# Substitutions in a minibinder against a Mycobacterium prevent-host-death family protein

Target sequence: MRRRDAEDLVLITASRAAQQREAASATSRLFVAMMQHGRGARDLVTEALPDAFPWVAFLSQEEVHEFVDELVATMRAADSIDNPVPVAQVIESWRHTAEVLADPELAAVLAAPSDGDYGRVPPPE

Starting binder: MSILKENIRILREFFNYAEDNGQSIADMTDDEIEHLIYEMSKSYDDEDKIYIEQAKKIFKIWQEKQ

Folding the sequences together gives this model.
Amino acid sequence: MRRRDAEDLVLITASRAAQQREAASATSRLFVAMMQHGRGARDLVTEALPDAFPWVAFLSQEEVHEFVDELVATMRAADSIDNPVPVAQVIESWRHTAEVLADPELAAVLAAPSDGDYGRVPPPE
Amino acid sequence: MSILKENIRILREFFNYAEDNGQSIADMTDDEIEHLIYEMSKSYDDEDKIYIEQAKKIFKIWQEKQ
């Protein structure tokens, strides 16, 4: 028996899909321009970032800086090929990373040494 | 370098490879995960492949919690 729904689909016209891509592109271009030219823009974005992405609360300050840098770089690259999908993928990848860090079981695995052969606990640095 | 920092970096690369395939990563089968690990491992030296196995462990636990 074949299942009806293997993956969810959204039905929109090609012209509506193009409008959605252009809105995303225009927003990305504005954001990148602000980051490039605005004095204090990085600090402002970093302060505002939890309003847009509440899960960044689980990231360290260094990780938040990496997220912002990757987001800007990806927006520039995605716009150059008229394809916003990589921007969404970067956001989702960081959100999953934040989910791992927020989970005590997963965070403990992440903080543990890899399966290298340590016969003793290394000293802290 | 910090073991935690390296593990986070490799985990992010794992999620990046998974997202680039354009499907729900919560629903990836074991065969799809092994293929992803194979492709990802081409970019790493043998010394770093143990971090990829750690990322796989974390990913599978994360996936079970979705």
């Amino acid at each position: 028996m074949r299942r009806r729904d293997a993956e969810d689909l959204v039905l929109i016209t090609a012209s509506r899909a193009a409008q959605q891509r252009e809105a995303a592109s225009a927003t990305s271009r504005l954001f990148v321009a602000m980051m490039q030219h605005g004095r204090g823009a990085r600090d402002l974005v970093t302060e505002a970032l939890p309003d847009a992405f509440p899960w960044v609360a689980f990231l360290s300050q260094e990780e938040v800086h990496e997220f912002v840098d990757e987001l800007v770089a990806t927006m520039r690259a995605a716009d150059s090929i008229d394809n916003p999908v990589p921007v969404a993928q970067v956001i989702e990848s960081w959100r999953h990373t934040a989910e791992v860090l927020a989970d005590p079981e997963l965070a403990a695995v992440l903080a543990a040494p890899s399966d290298g052969d340590y016969g003793r606990v290394p000293p802290p640095e | 370098m910090s073991i935690l920092k390296e593990n986070i970096r490799i985990l992010r690369e794992f999620f990046n490879y998974a997202e680039d395939n354009g499907q729900s990563i919560a629903d990836m089968t074991d065969d799809e995960i092994e293929h992803l690990i194979y492709e990802m491992s081409k970019s790493y030296d043998d010394e770093d492949k143990i971090y990829i196995e750690q990322a796989k462990k974390i990913f599978k636990i994360w996936q079970e919690k979705q």

All structures and binding outcomes described here were computed, not measured.

## I8V

The helix 1 substitution I8V in the binder was predicted to strengthen binding. I8 had rested against target L101 and L110, whereas the smaller valine met target E63. Binder Q54 gained a hydrogen bond to the target's L110 backbone, while binder N16 lost its bond to target S93, so the benefit may have been indirect. This design became the reference.

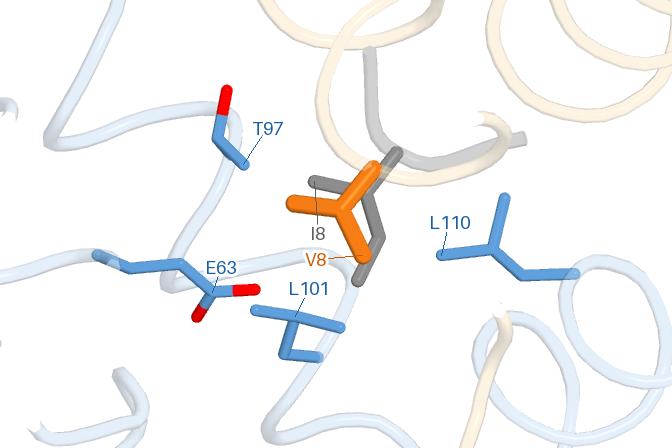
I8V near target E63, T97, L101 and L110, with the old side chain gray, the new one orange and target residues blue. Throughout, dashed lines are the polar contacts of just the one model drawn; the text counts only contacts that most of the models share.

## T29E and Q54Y

The binder with T29E and Q54Y was expected to bind far less avidly than the reference, and no reliable complex emerged. Loop residue T29 had only grazed target R4, but Q54 in helix 3 had hydrogen-bonded to the target backbone at V109, L110 and A112. A bulky tyrosine may not have fitted there, although its effect was not isolated. Neither substitution was kept.

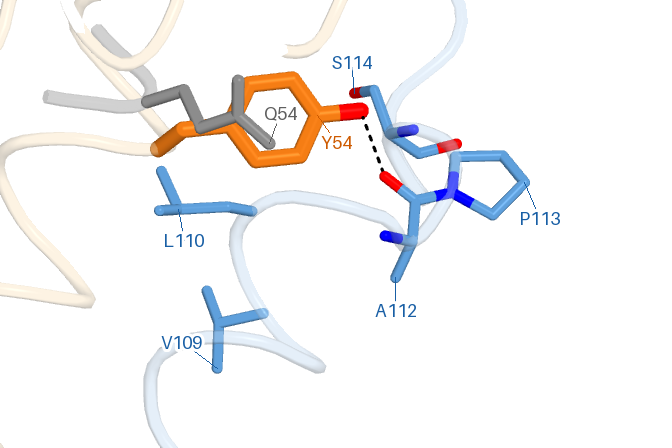
Q54Y near target V109, L110, A112, P113 and S114.

## I3L and F15L

Following I3L and F15L, predicted binding was greatly reduced, and the binder's placement became uncertain. Loop residue I3 had made no consistent contact, whereas F15 in helix 1 had lain across target S93, H96, T97 and V100. Losing the broad aromatic ring was the likelier cause, though unproven. Both were discarded.

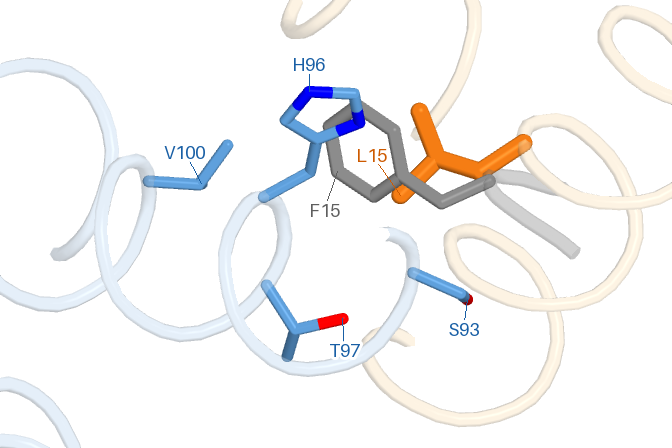
F15L near target S93, H96, T97 and V100.

## R12P

The helix 1 substitution R12P was predicted to weaken binding severely, leaving no credible binding mode. R12 had formed a salt bridge with target E70 and leaned against target W94. Proline carries no charge and tends to distort helices, and this reference may have been unable to compensate. R12 was retained.

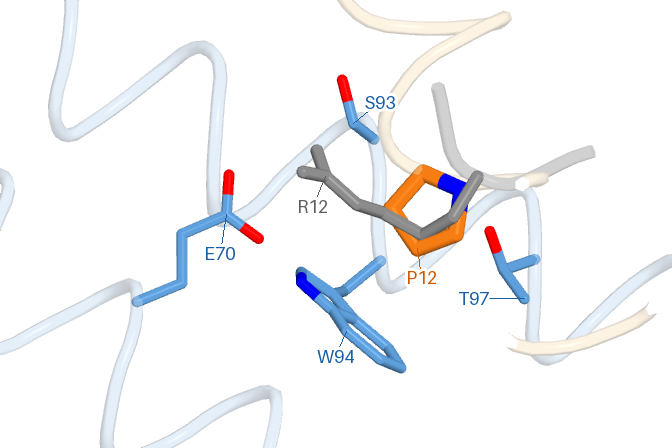
R12P near target E70, S93, W94 and T97.

## A26K

The binder with A26K was expected to bind about as avidly as the reference. Neither side chain at this loop position engaged the target consistently, so the added charge apparently found no partner. The reference was unchanged.

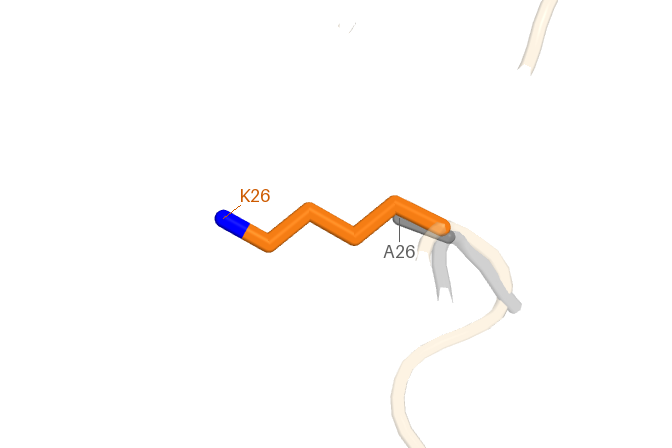
A26K, with no target residue close enough to be drawn.

## D45S and I58V

Following D45S and I58V, predicted binding was enhanced. Loop position 45 had no lasting target contact in either form. In helix 3, V58 preserved isoleucine's contacts with target V100, V109 and L110 and added L106, suggesting that a smaller nonpolar side chain suited this hydrophobic patch. Binder K57 also gained a salt bridge with target D115, and binder N16 regained its bond to target S93. The two substitutions were not separated, and both entered the reference.

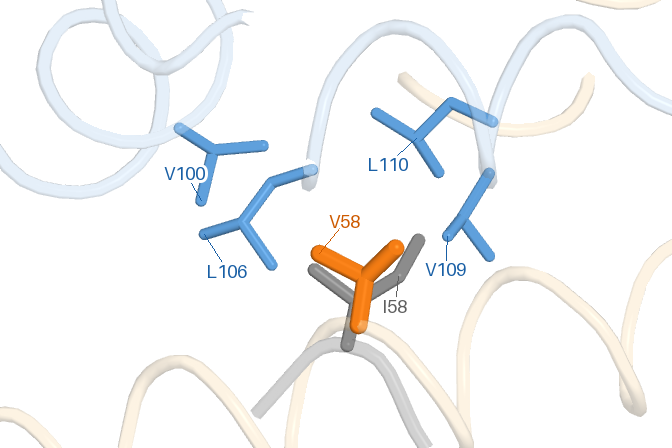
I58V near target V100, L106, V109 and L110.

## F15L and K57E

Together, F15L in helix 1 and K57E in helix 3 were predicted to weaken binding sharply. Of the target residues that F15 had covered, leucine retained only H96. E57 lost lysine's salt bridge with target D115 and scarcely reached target V109. Either change could have been responsible, and neither was kept.

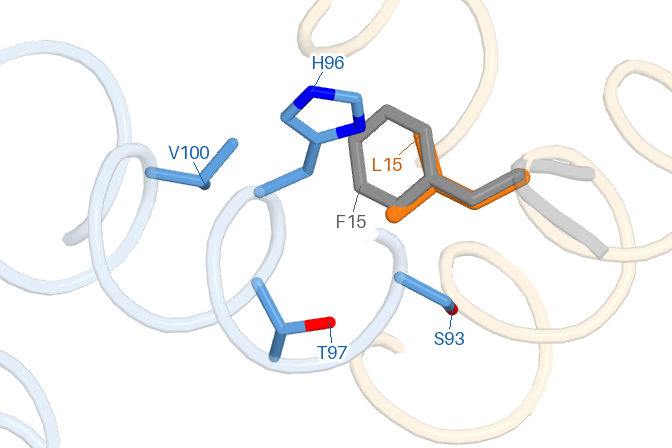
F15L near target S93, H96, T97 and V100.

## K57E

The binder with K57E alone was expected to bind far less avidly than the reference. The salt bridge with target D115 again disappeared, as did contacts of binder L11 with target L110 and binder Q54 with target P113. Charge reversal probably hurt because the lysine had an acidic partner in this arrangement. It was enough to produce a large predicted loss without F15L, and K57 was retained.

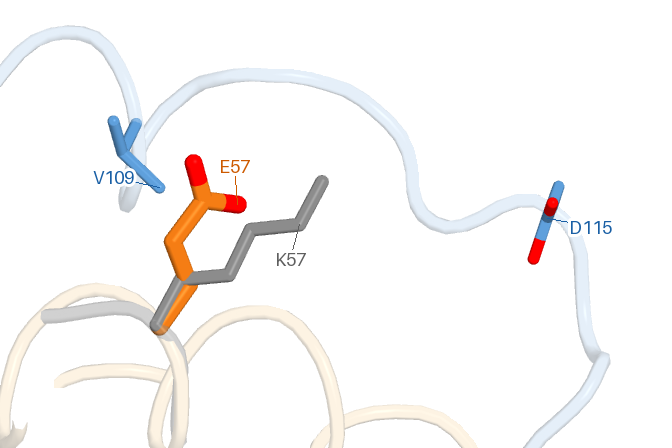
K57E near target V109 and D115.

## V8R and E19Q

Following V8R and E19Q, both in helix 1, predicted binding was enhanced. V8 had by then made only marginal contacts, whereas the longer arginine formed a salt bridge with target E63 and lay against target L101. Q19 gave up glutamate's hydrogen bond to target H96, bonded to the target's Q89 backbone and met target E92 and S93. Both changes plausibly suited an acidic surface, one adding a positive charge and the other removing a negative charge near E92.

The binder also shifted, bringing its M1 against target A111 and its I3 against target A107 and L110, while its L4 lost contacts. The pair was carried forward, with the individual contributions unresolved.

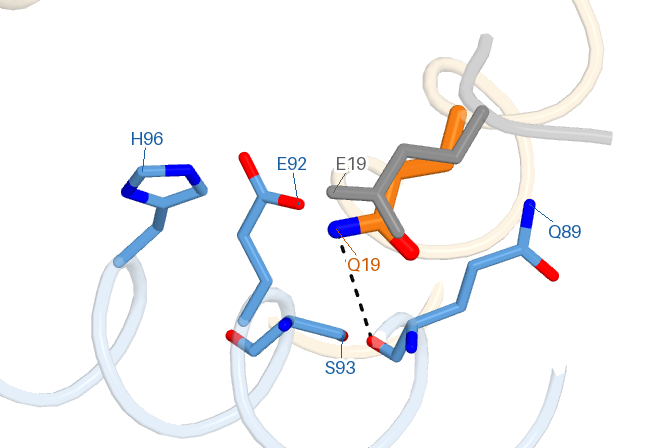
E19Q near target Q89, E92, S93 and H96.

## Q19K

The helix 1 substitution Q19K was predicted to leave binding essentially as it was. Lysine formed a salt bridge with target E70 and reached target V90, but lost the hydrogen bond to target Q89 and the contact with target E92. The binder moved, and its L11 exchanged target T97 and L110 for L101. Gains and losses may have cancelled, and Q19 stayed in the reference.

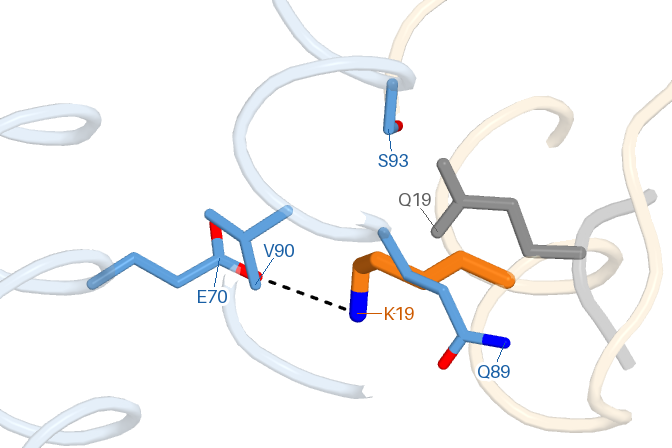
Q19K near target E70, Q89, V90 and S93, with the old binder laid onto the new pose.

## N16R and Q19L

The binder with N16R and Q19L was expected to bind more avidly than the reference. In helix 1, N16 had only brushed target S93, whereas arginine extended along target Q89 and S93 and formed a salt bridge with E70. L19 kept glutamine's contacts with target Q89, E92 and S93, and hydrogen-bonded to Q89 through its own backbone, so a polar side chain appeared unnecessary. The new salt bridge was a plausible source of the gain, but was not tested alone. Both substitutions joined the reference.

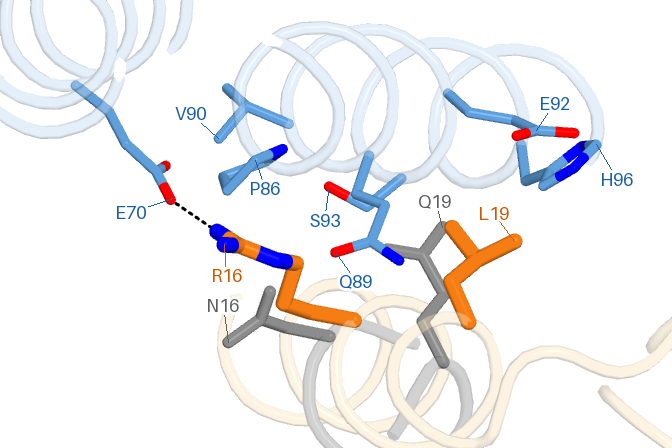
N16R and Q19L near target E70, P86, Q89, V90, E92, S93 and H96.

## R12P and Q54N

Following R12P and Q54N, predicted binding was largely unaltered. P12 lost the salt bridge with target E70 but still touched target W94 and T97. The shorter N54 lost glutamine's hydrogen bonds to the target backbone at V109 and A112. The binder repositioned, with new contacts including its L4 with target L110 and its Q23 with target E7.

These contacts did not fully explain why proline was now tolerated. Binder R8 and R16, absent when R12P was first tried, may have made R12 dispensable. The reference was unchanged.

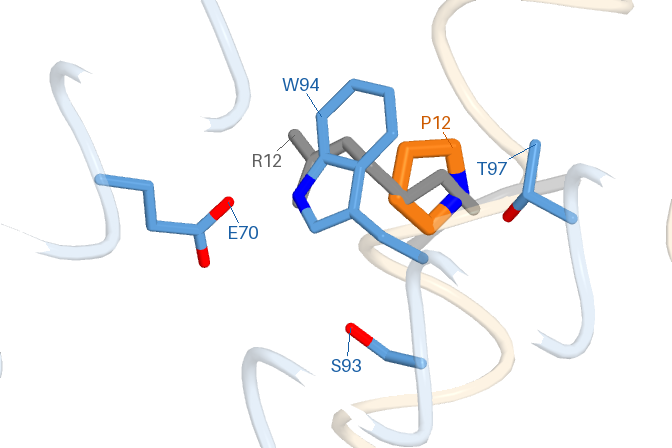
R12P near target E70, S93, W94 and T97.

## F15L and L19Y

The helix 1 substitutions F15L and L19Y were predicted to weaken binding substantially. L15 kept target H96 and T97 but lost S93 and V100. Y19 added a hydrogen bond to target H96, yet the binder shifted and its R16 lost contact with target Q89 and S93. Reduced coverage at position 15 or crowding by tyrosine could have contributed. Both were discarded.

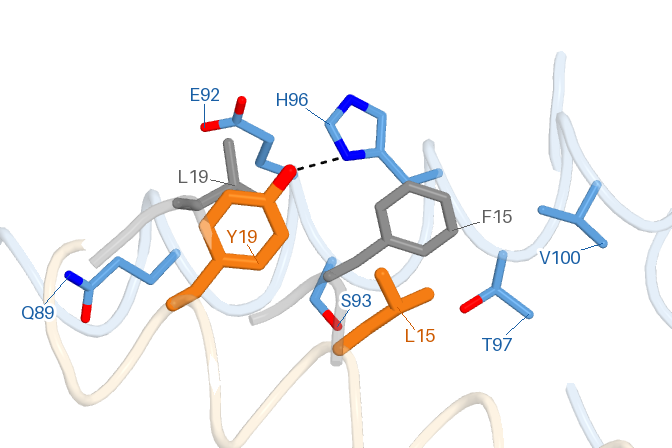
F15L and L19Y near target Q89, E92, S93, H96, T97 and V100.

## K56F

The binder with K56F was expected to bind less avidly than the reference. Neither residue at this helix 3 position made sustained target contact, so although the binder moved, direct contacts did not explain the loss. K56 was retained.

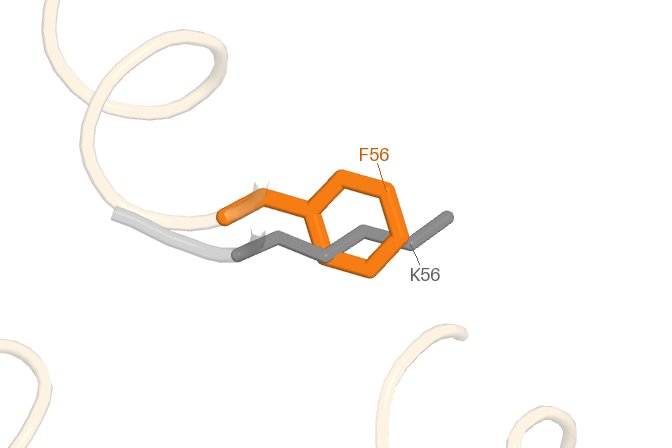
K56F, with no target residue close enough to be drawn.

## D27E

Following D27E, predicted binding was essentially unaltered. The substitution preserved the charge at a loop position that had no stable target contact before or after. It was not carried forward.

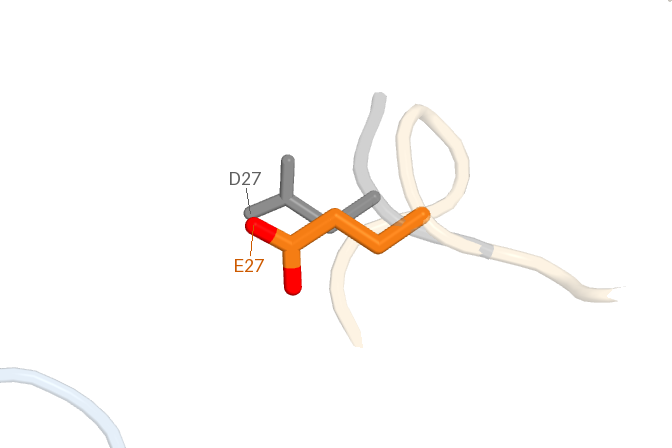
D27E, with no target residue close enough to be drawn.

## K57E

The helix 3 substitution K57E was predicted this time to leave binding about the same. In this reference, K57 only skimmed target V109 and D115, and glutamate likewise skimmed V109. With no salt bridge left to break, charge reversal apparently cost little. The reference was unchanged.

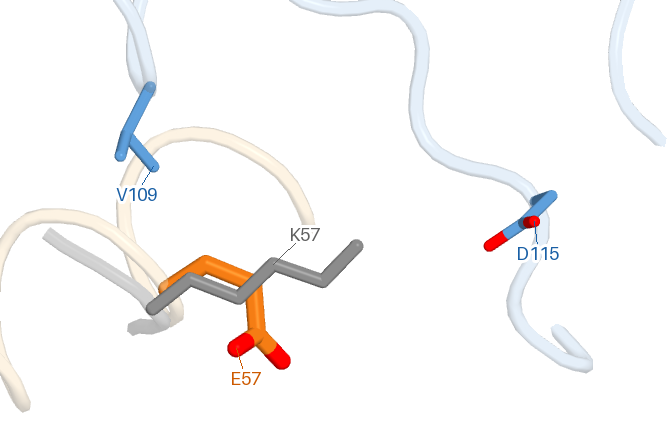
K57E near target V109 and D115.

## Final design

The best design overall was the reference established by N16R and Q19L. Relative to the start, it carried I8R, N16R, E19L, D45S and I58V. It was predicted to bind far better than the starting binder, and its interface was modelled with confidence.

Final sequence: MSILKENRRILREFFRYALDNGQSIADMTDDEIEHLIYEMSKSYSDEDKIYIEQAKKVFKIWQEKQ

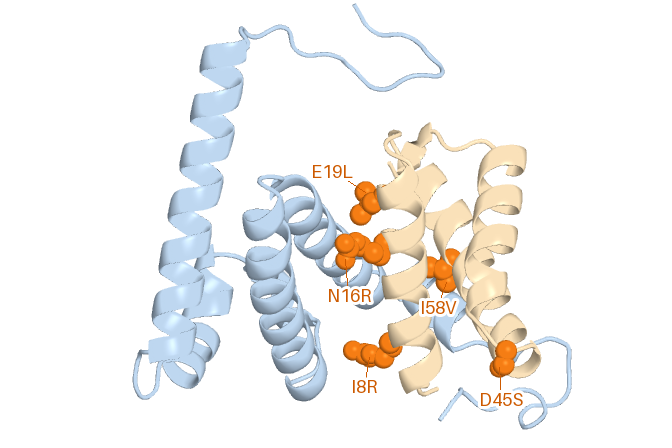
The whole final complex, with the target pale blue, the binder pale orange and side chains differing from the start as orange spheres.

## What the predictions favored

The predictions favored positive charge along binder helix 1, with K5 paired to target E62, R8 to E63, and R12 and R16 to E70. Binder L11 and F15 supplied nonpolar contact around target T97 and V100, and an uncharged leucine at position 19 sat beside target Q89, E92 and S93.

In helix 3, compact nonpolar V58 and I61 covered the target patch around L106 and V109. Binder Q54 hydrogen-bonded to the target backbone, W62 bonded to target E99, and K65 paired with target D103 and E105. The modelled roles of K5, L11, I61, W62 and K65 were not tested by substitution.

The predictions argued against K56F and, less conclusively, against leucine at position 15 or tyrosine at 19 or 54, which appeared only in paired substitutions with large predicted losses. Proline at 12 and glutamate at 57 were strongly disfavored in earlier references and brought no gain in the last, indicating that the value of a position depended on the surrounding interface.